# A nanobody against an RpiB/LacA/LacB family sugar-phosphate isomerase

## The starting design and its site

The starting design was a 112-residue nanobody (VHH) docked against a helix and an adjoining loop of an RpiB/LacA/LacB family sugar-phosphate isomerase from an unclassified Spiroplasma.

Target sequence, possibly a single domain of the protein: MKIAIGALNVSKEYYEELVKFIEKELKLTVSSKFVDENIVKVNKKINSLLENKFVDLAVMIEPFGIASFMIGSKNKNVICAPACDELTAKMTKRHNNSNLLIIASAITGLEMAKQISKNFLTTPYDGGRHQVRVDMLKSLLEGE

Starting nanobody: EVQLVESGGGLVQAGGSLRLSCVASGIDVEEDVLAWYRQPPGNERDWVATIYEDETRYADSVKGRFTVSRDNAKNTLYLQMNSLEPEDTATYYCWDFDDRIWGQGTLVTVSS

Co-folded model of the target and the binder:
Amino acid sequence: MKIAIGALNVSKEYYEELVKFIEKELKLTVSSKFVDENIVKVNKKINSLLENKFVDLAVMIEPFGIASFMIGSKNKNVICAPACDELTAKMTKRHNNSNLLIIASAITGLEMAKQISKNFLTTPYDGGRHQVRVDMLKSLLEGE
Amino acid sequence: EVQLVESGGGLVQAGGSLRLSCVASGIDVEEDVLAWYRQPPGNERDWVATIYEDETRYADSVKGRFTVSRDNAKNTLYLQMNSLEPEDTATYYCWDFDDRIWGQGTLVTVSS
Repeated sequence: MKIAIGALNVSKEYYEELVKFIEKELKLTVSSKFVDENIVKVNKKINSLLENKFVDLAVMIEPFGIASFMIGSKNKNVICAPACDELTAKMTKRHNNSNLLIIASAITGLEMAKQISKNFLTTPYDGGRHQVRVDMLKSLLEGE
Repeated sequence: EVQLVESGGGLVQAGGSLRLSCVASGIDVEEDVLAWYRQPPGNERDWVATIYEDETRYADSVKGRFTVSRDNAKNTLYLQMNSLEPEDTATYYCWDFDDRIWGQGTLVTVSS
């Protein structure tokens, strides 16, 4: 499993602690890391890597999470989920096959972000009947 | 502001070789996920090759014959096409996945 993690410069210290947790405590490989001041540029790179399967999952860290959600929602190959708690992170993986987690660093405390990231990165997708809904949602971007 | 311009297309005999170029502006080719597509006459665009950092991927129909590469100093993406077949006749496009931009295309015709 390959993981990308992106952040804005203003969230860099938060990002560094979360990467450390993912690599050291979850023992997962972060294959792509981006920190930049331009939120559109970072999200475009993350979305491109997800679309092309160069990474399987991604985490985007920014103060409020809204711009990243708006950008990710325009790509039919990205199923982005703004984090609010560890149950939401688990269920968005299980039921929606989400591949991009968005963490609002100015709102979500770092210890909660660690739990959100753990649940998102380690919970498998359930598939089955949920795929029908996921396919319907994807088709909305294809012109209907 | 982002622009991709393909060149190097032309007429070539079967078994021959051709190198296509895609000159980019407004992006850095070393940082983006870039691809070549082709559109055979009367058909839809087909994926040919993708490059990101040191990883390349190829469609089965071109694997072993085509090589995608880039020159970061010239901000240029290349497609080296060897052992060309008439079925390779198409308009070839470069594509930037990050910015979702196509080039204008360059025509390759492979004669028997």

All structures and outcomes here are model predictions, and none was tested at the bench. Numbering runs sequentially along each chain and follows no antibody scheme.

The target helix presented K44, K45, S48, L49, E51 and N52, and the loop added K53 and F54. In the binder's CDR1, E31 and D32 engaged target K45, while V33 lay against target S48, N52 and F54. In CDR2, T50, Y52, E55 and R57 surrounded target F54, with Y52 also reaching target L49 and R57 hydrogen-bonding to the backbone of target N52 and K53. In CDR3, F97 covered target E51 and N52, and D98, D99 and R100 formed salt bridges with target K45, K44 and E51, respectively.

Each round applied one or more swaps to the reference, the best design up to that point, and compared the two. Swaps always name binder residues.

## CDR2, the target loop and the nearby strands

In round 1, R57→K was set against the reference, and its predicted binding was about the same. Lysine stayed against target F54 but lacked arginine's hydrogen bonds to the backbone of target N52 and K53. Those bonds apparently added little here. The swap was not kept.

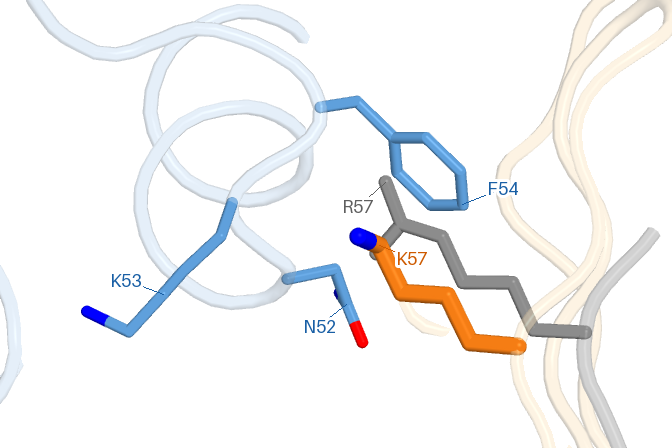
R57→K beside target N52, K53 and F54, with the old side chain in gray, the new one in orange and target residues in blue. Only one of the repeated predictions is pictured each time, with dashes for its possible hydrogen bonds; the discussion ignores those that don't recur across predictions.

In round 2, E53→R made predicted binding stronger. The glutamate had made no lasting contact, whereas arginine brushed target S31, S32 and F34, and binder Y52 gained a hydrogen bond to target S32. The longer side chain may have helped settle CDR2 against this edge of the site. The variant became the reference.

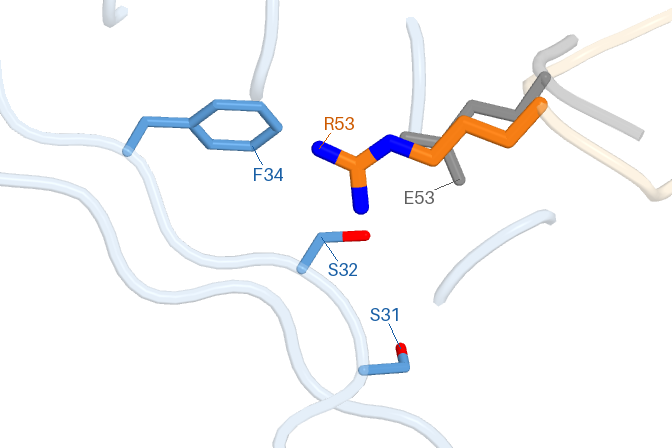
E53→R beside target S31, S32 and F34.

Round 3 compared D32→Q/Y52→Q with the reference, and the reference was by far the better predicted binder. The variant could not be placed reliably on the target. It had given up the charge that paired with target K45 and the ring that lay against target L49 and F54, and the two losses could not be separated.

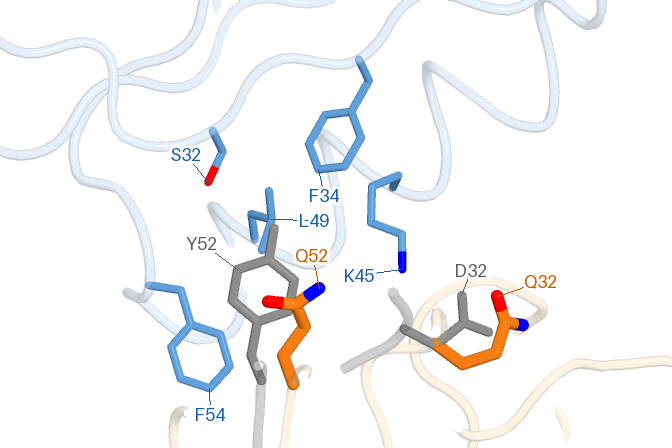
D32→Q/Y52→Q with target S32, F34, K45, L49 and F54.

## The helix face and its border with the loop

When F97→S/D98→Q was introduced in round 4, modelled binding was essentially unchanged. Serine replaced the ring's contact with target E51 and N52 by hydrogen bonds to target S48 and N52. Glutamine rested against target K44 and K45, without aspartate's salt bridge to K45 or hydrogen bond to S48. Binder E31 also lost its bond to target K45. Gains and losses may have cancelled, and the reference stayed.

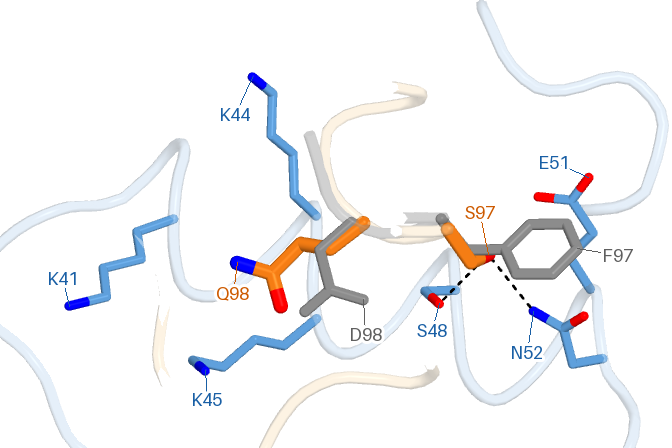
F97→S/D98→Q with target K44, K45, S48, E51 and N52.

Round 5 tried Y52→D, which brought a large loss of predicted affinity. No dependable pose emerged. Tyrosine had hydrogen-bonded to target S32 while covering target L49 and F54, and a short, charged side chain was probably a poor partner for that hydrophobic patch.

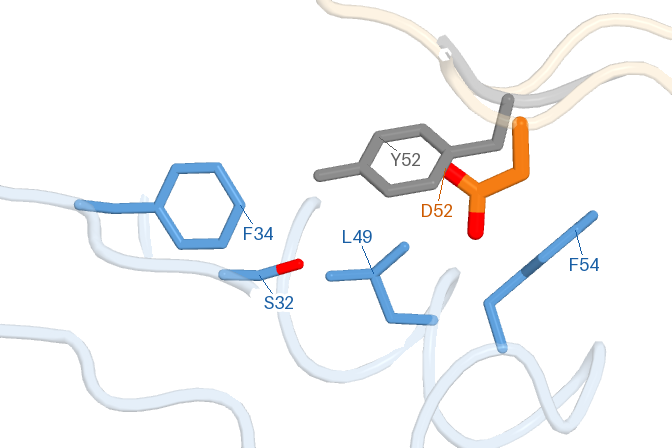
Y52→D, laid onto the earlier design's pose, with target S32, F34, L49 and F54.

The change in round 6 was R57→K/D98→A, and the computed verdict was stabilizing for binding. Lysine kept contact with target F54 and the backbone bond to target N52. Alanine sat against target K44, giving up aspartate's bonds to target K45 and S48. Binder V33 now reached target L49, and binder R53 hydrogen-bonded to the backbone of target S31. The earlier neutral result for R57→K hinted that alanine helped, but D98→A was never tried alone. Both swaps entered the reference.

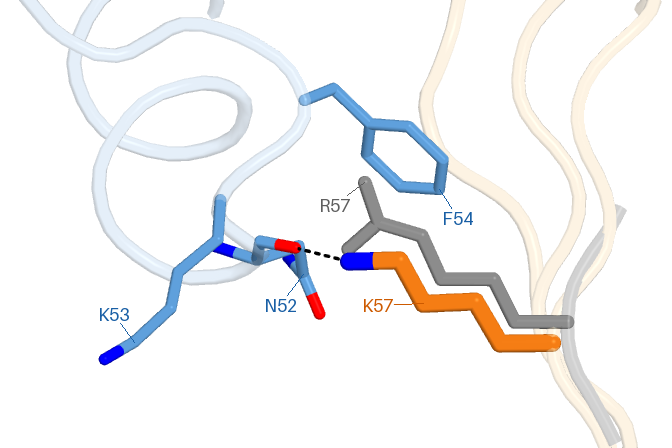
R57→K beside target N52, K53 and F54.

In round 7, D28→L/D32→N/F97→S was set against the reference and was predicted to bind better. Position 28 made no stable target contact before or after. N32 only grazed target K45, and binder E31 took over the salt bridge. S97 again traded ring contacts for hydrogen bonds to target S48 and N52, a plausible match for these polar helix residues. Binder K57 gained a bond to the backbone of target K53, while binder V33 drew away from target S48 and L49. No single swap could be credited, and all three were carried forward.

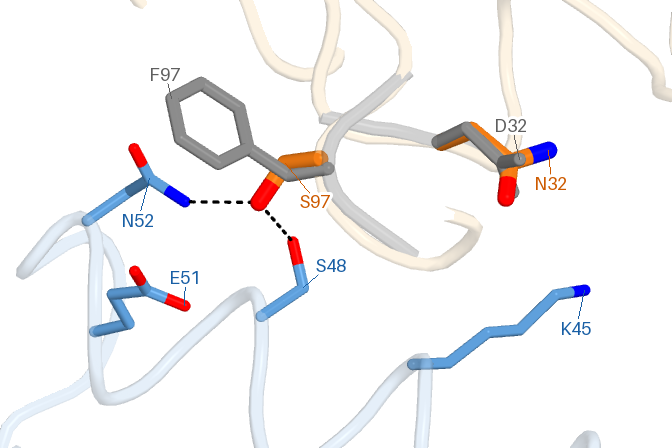
D32→N and F97→S with target K45, S48, E51 and N52.

## The patch around target L49, N52 and F54

In round 8, Y52→V made predicted binding weaker. Valine still touched target L49 and F54, but the hydrogen bond to target S32 was gone, and renewed contact of binder V33 with target S48 and L49 did not compensate. Valine probably preserved the hydrophobic part of tyrosine's role while lacking its reach and hydroxyl.

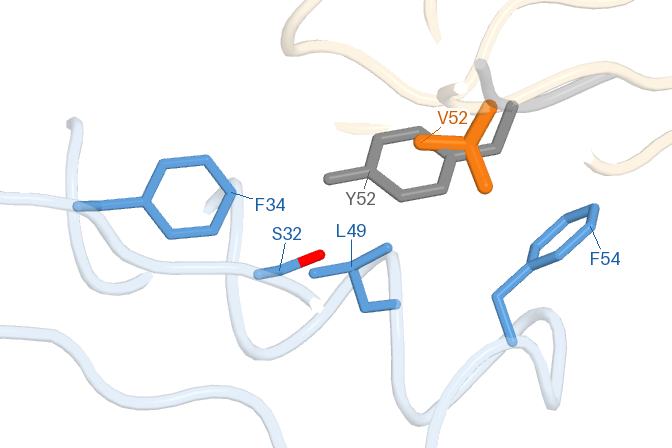
Y52→V beside target S32, F34, L49 and F54.

Round 9 paired the reference with V33→Q, and the predictions strongly favored the reference. Valine had rested on target N52 and F54. Glutamine kept those contacts and added hydrogen bonds to target S48 and N52, but binder S97 lost its bonds to the same residues and binder E31 lost its salt bridge. The larger polar side chain seemed to displace existing interactions.

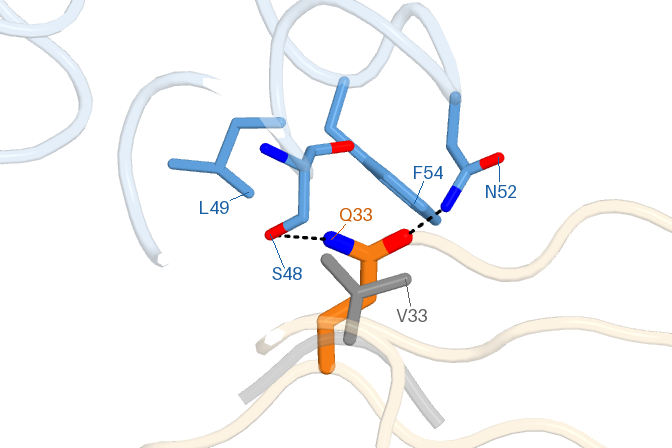
V33→Q beside target S48, L49, N52 and F54.

When Y52→D/A98→E/R100→K was introduced in round 10, modelled binding was greatly weakened. D52 remained by target L49 and F54 but lacked the bond to target S32. D52 and E98 both formed salt bridges with target K45, while binder E31 lost its own, and K100 preserved the pairing with target E51. The new charge pairs did not rescue the design. Given round 5, Y52→D was a likely contributor.

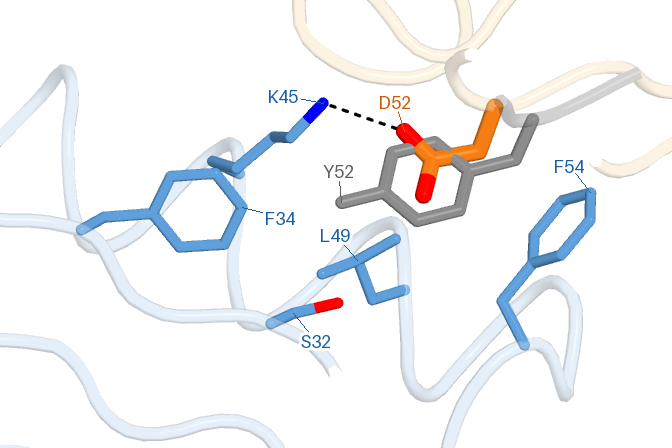
Y52→D with target S32, F34, K45, L49 and F54.

Round 11 tried Y52→W/R53→K/D99→S, and predicted affinity fell sharply. Tryptophan covered target S32, L49 and F54 without tyrosine's hydrogen bond. K53 on the binder merely skimmed target S31, where arginine had bonded to the backbone, and S99 lost the salt bridge to target K44. Each swap removed a polar interaction, so the cost could not be assigned to any one.

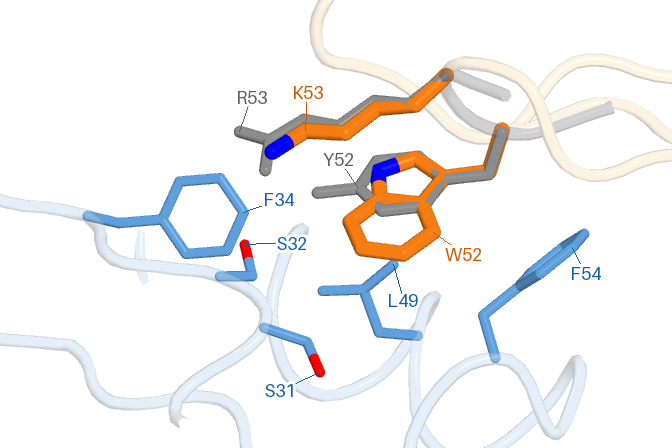
Y52→W and R53→K with target S31, S32, F34, L49 and F54.

For T50→I/Y52→M/D99→Y in round 12, the computed verdict was strongly destabilizing for binding. The swaps altered two neighbors of target F54 and removed the acid that paired with target K44. With no trustworthy pose for the variant, its contacts could not explain the result.

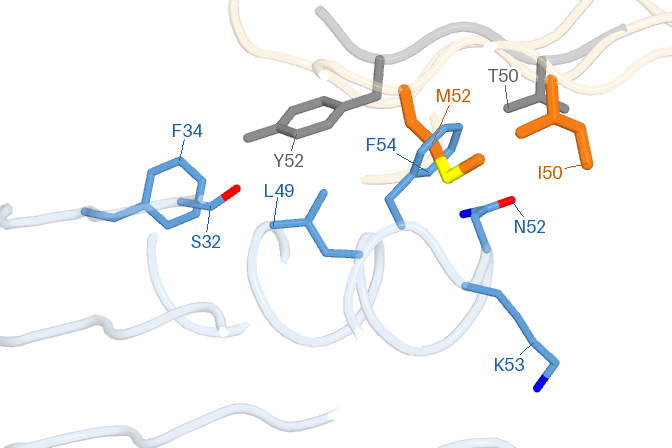
T50→I and Y52→M, laid onto the earlier design's pose, with target S32, L49, N52, K53 and F54.

## Along the helix, from target K44 to the loop

In round 13, V33→A/S97→A was set against the reference, and its predicted binding was far inferior. A33 still touched target F54 but no longer reached target N52. A97, lacking a hydroxyl, made only faint contact with target S48 and N52. Trimming both side chains probably left this part of the helix poorly held.

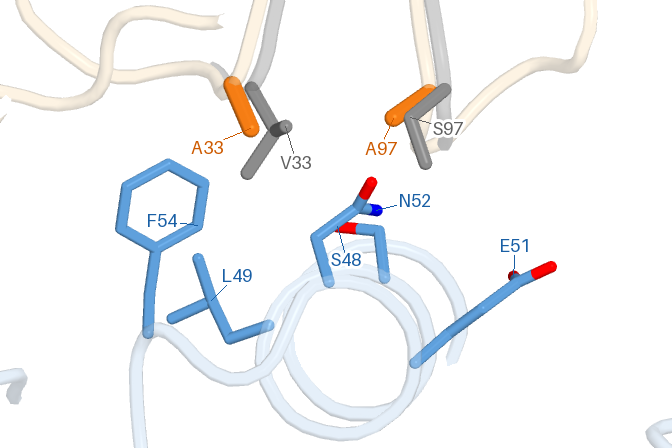
V33→A/S97→A with target S48, L49, E51, N52 and F54.

In round 14, K57→H/S97→F/A98→D made modelled binding much weaker. Histidine lay against target K53 and F54 and kept the backbone bond to target N52, but not that to K53. F97 and D98, the starting residues, regained their helix contacts, including the salt bridge from D98 to target K45. Meanwhile binder E31 lost its salt bridge, and binder Y52 and R53 lost their bonds to target S32 and S31. Closer contact with the helix may have come at the expense of CDR2.

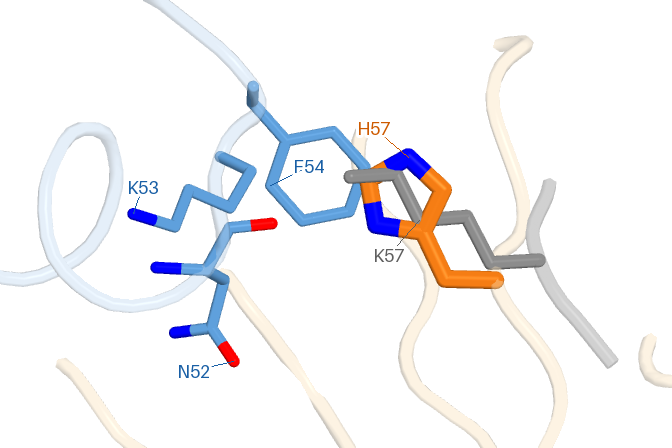
K57→H beside target N52, K53 and F54.

Round 15 compared N32→Q/D99→Y with the reference, and the better predicted binder was the reference. Glutamine, like asparagine, made only glancing contact with target K45. Tyrosine leaned on target K44 where aspartate had formed a salt bridge. That lost charge pair was the likelier cause, though it was not isolated.

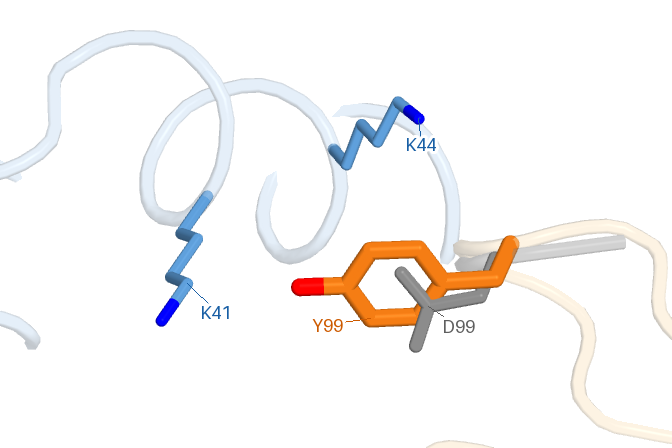
D99→Y beside target K41 and K44.

When V33→S was introduced in round 16, predicted binding was greatly weakened. Serine still touched target F54 but exchanged valine's close packing against target N52 for a hydrogen bond. Together with round 9, this suggested that nonpolar bulk of the right size mattered more here than hydrogen bonding.

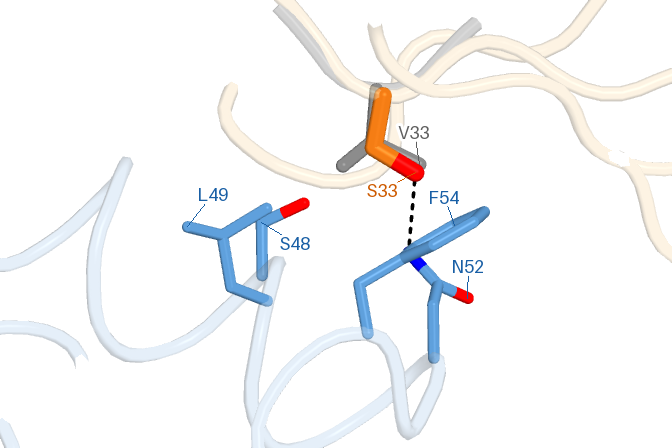
V33→S beside target S48, L49, N52 and F54.

Round 17 tried E55→Q/K57→Y/S97→L, which brought a large loss of predicted affinity. In the reference, binder E55 paired with target K2, binder K57 bonded to the backbone of target N52 and K53, and binder S97 bonded to target S48 and N52. The swaps removed the groups responsible, but the variant's pose was too uncertain to show which mattered.

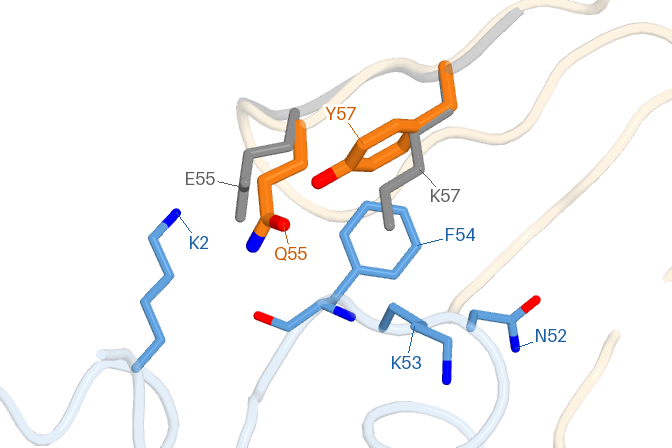
E55→Q and K57→Y, laid onto the earlier design's pose, with target K2, N52, K53 and F54.

## The final design and what the target wants

The best design was the round 7 variant, carrying D28→L/D32→N/E53→R/R57→K/F97→S/D98→A. It had a confidently modelled interface and was predicted to bind far better than the start.

Final nanobody: EVQLVESGGGLVQAGGSLRLSCVASGILVEENVLAWYRQPPGNERDWVATIYRDETKYADSVKGRFTVSRDNAKNTLYLQMNSLEPEDTATYYCWDSADRIWGQGTLVTVSS

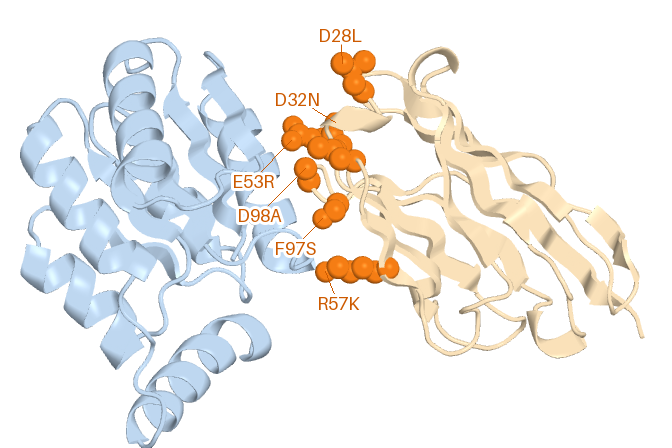
The final complex, with the target in pale blue, the binder in pale orange and the side chains that differ from the start as orange spheres.

The predictions favored a hydrophobic center with specific polar contacts around it. The clearest preferences were binder Y52, with its ring on target L49 and F54 and a hydrogen bond to target S32, and binder V33, compact and nonpolar against target N52 and F54. Arginine at binder position 53, reaching target S31, was favored over glutamate. At position 57, arginine and lysine both served along the target loop.

On the helix, the favored design had small side chains, S97 bonding to target S48 and N52 and A98 against target K44, although both came with other swaps. It also matched charges around the rim: binder E31 with target K45, binder D99 with target K44, binder R100 with target E51 and binder E55 with target K2. These pairs were not tested individually.

The predictions argued against replacing binder Y52, against putting a polar side chain at position 33 and, less firmly, against losing the acid at position 99. An added hydrogen bond or salt bridge was no guarantee of better predicted binding, especially when it displaced an existing one.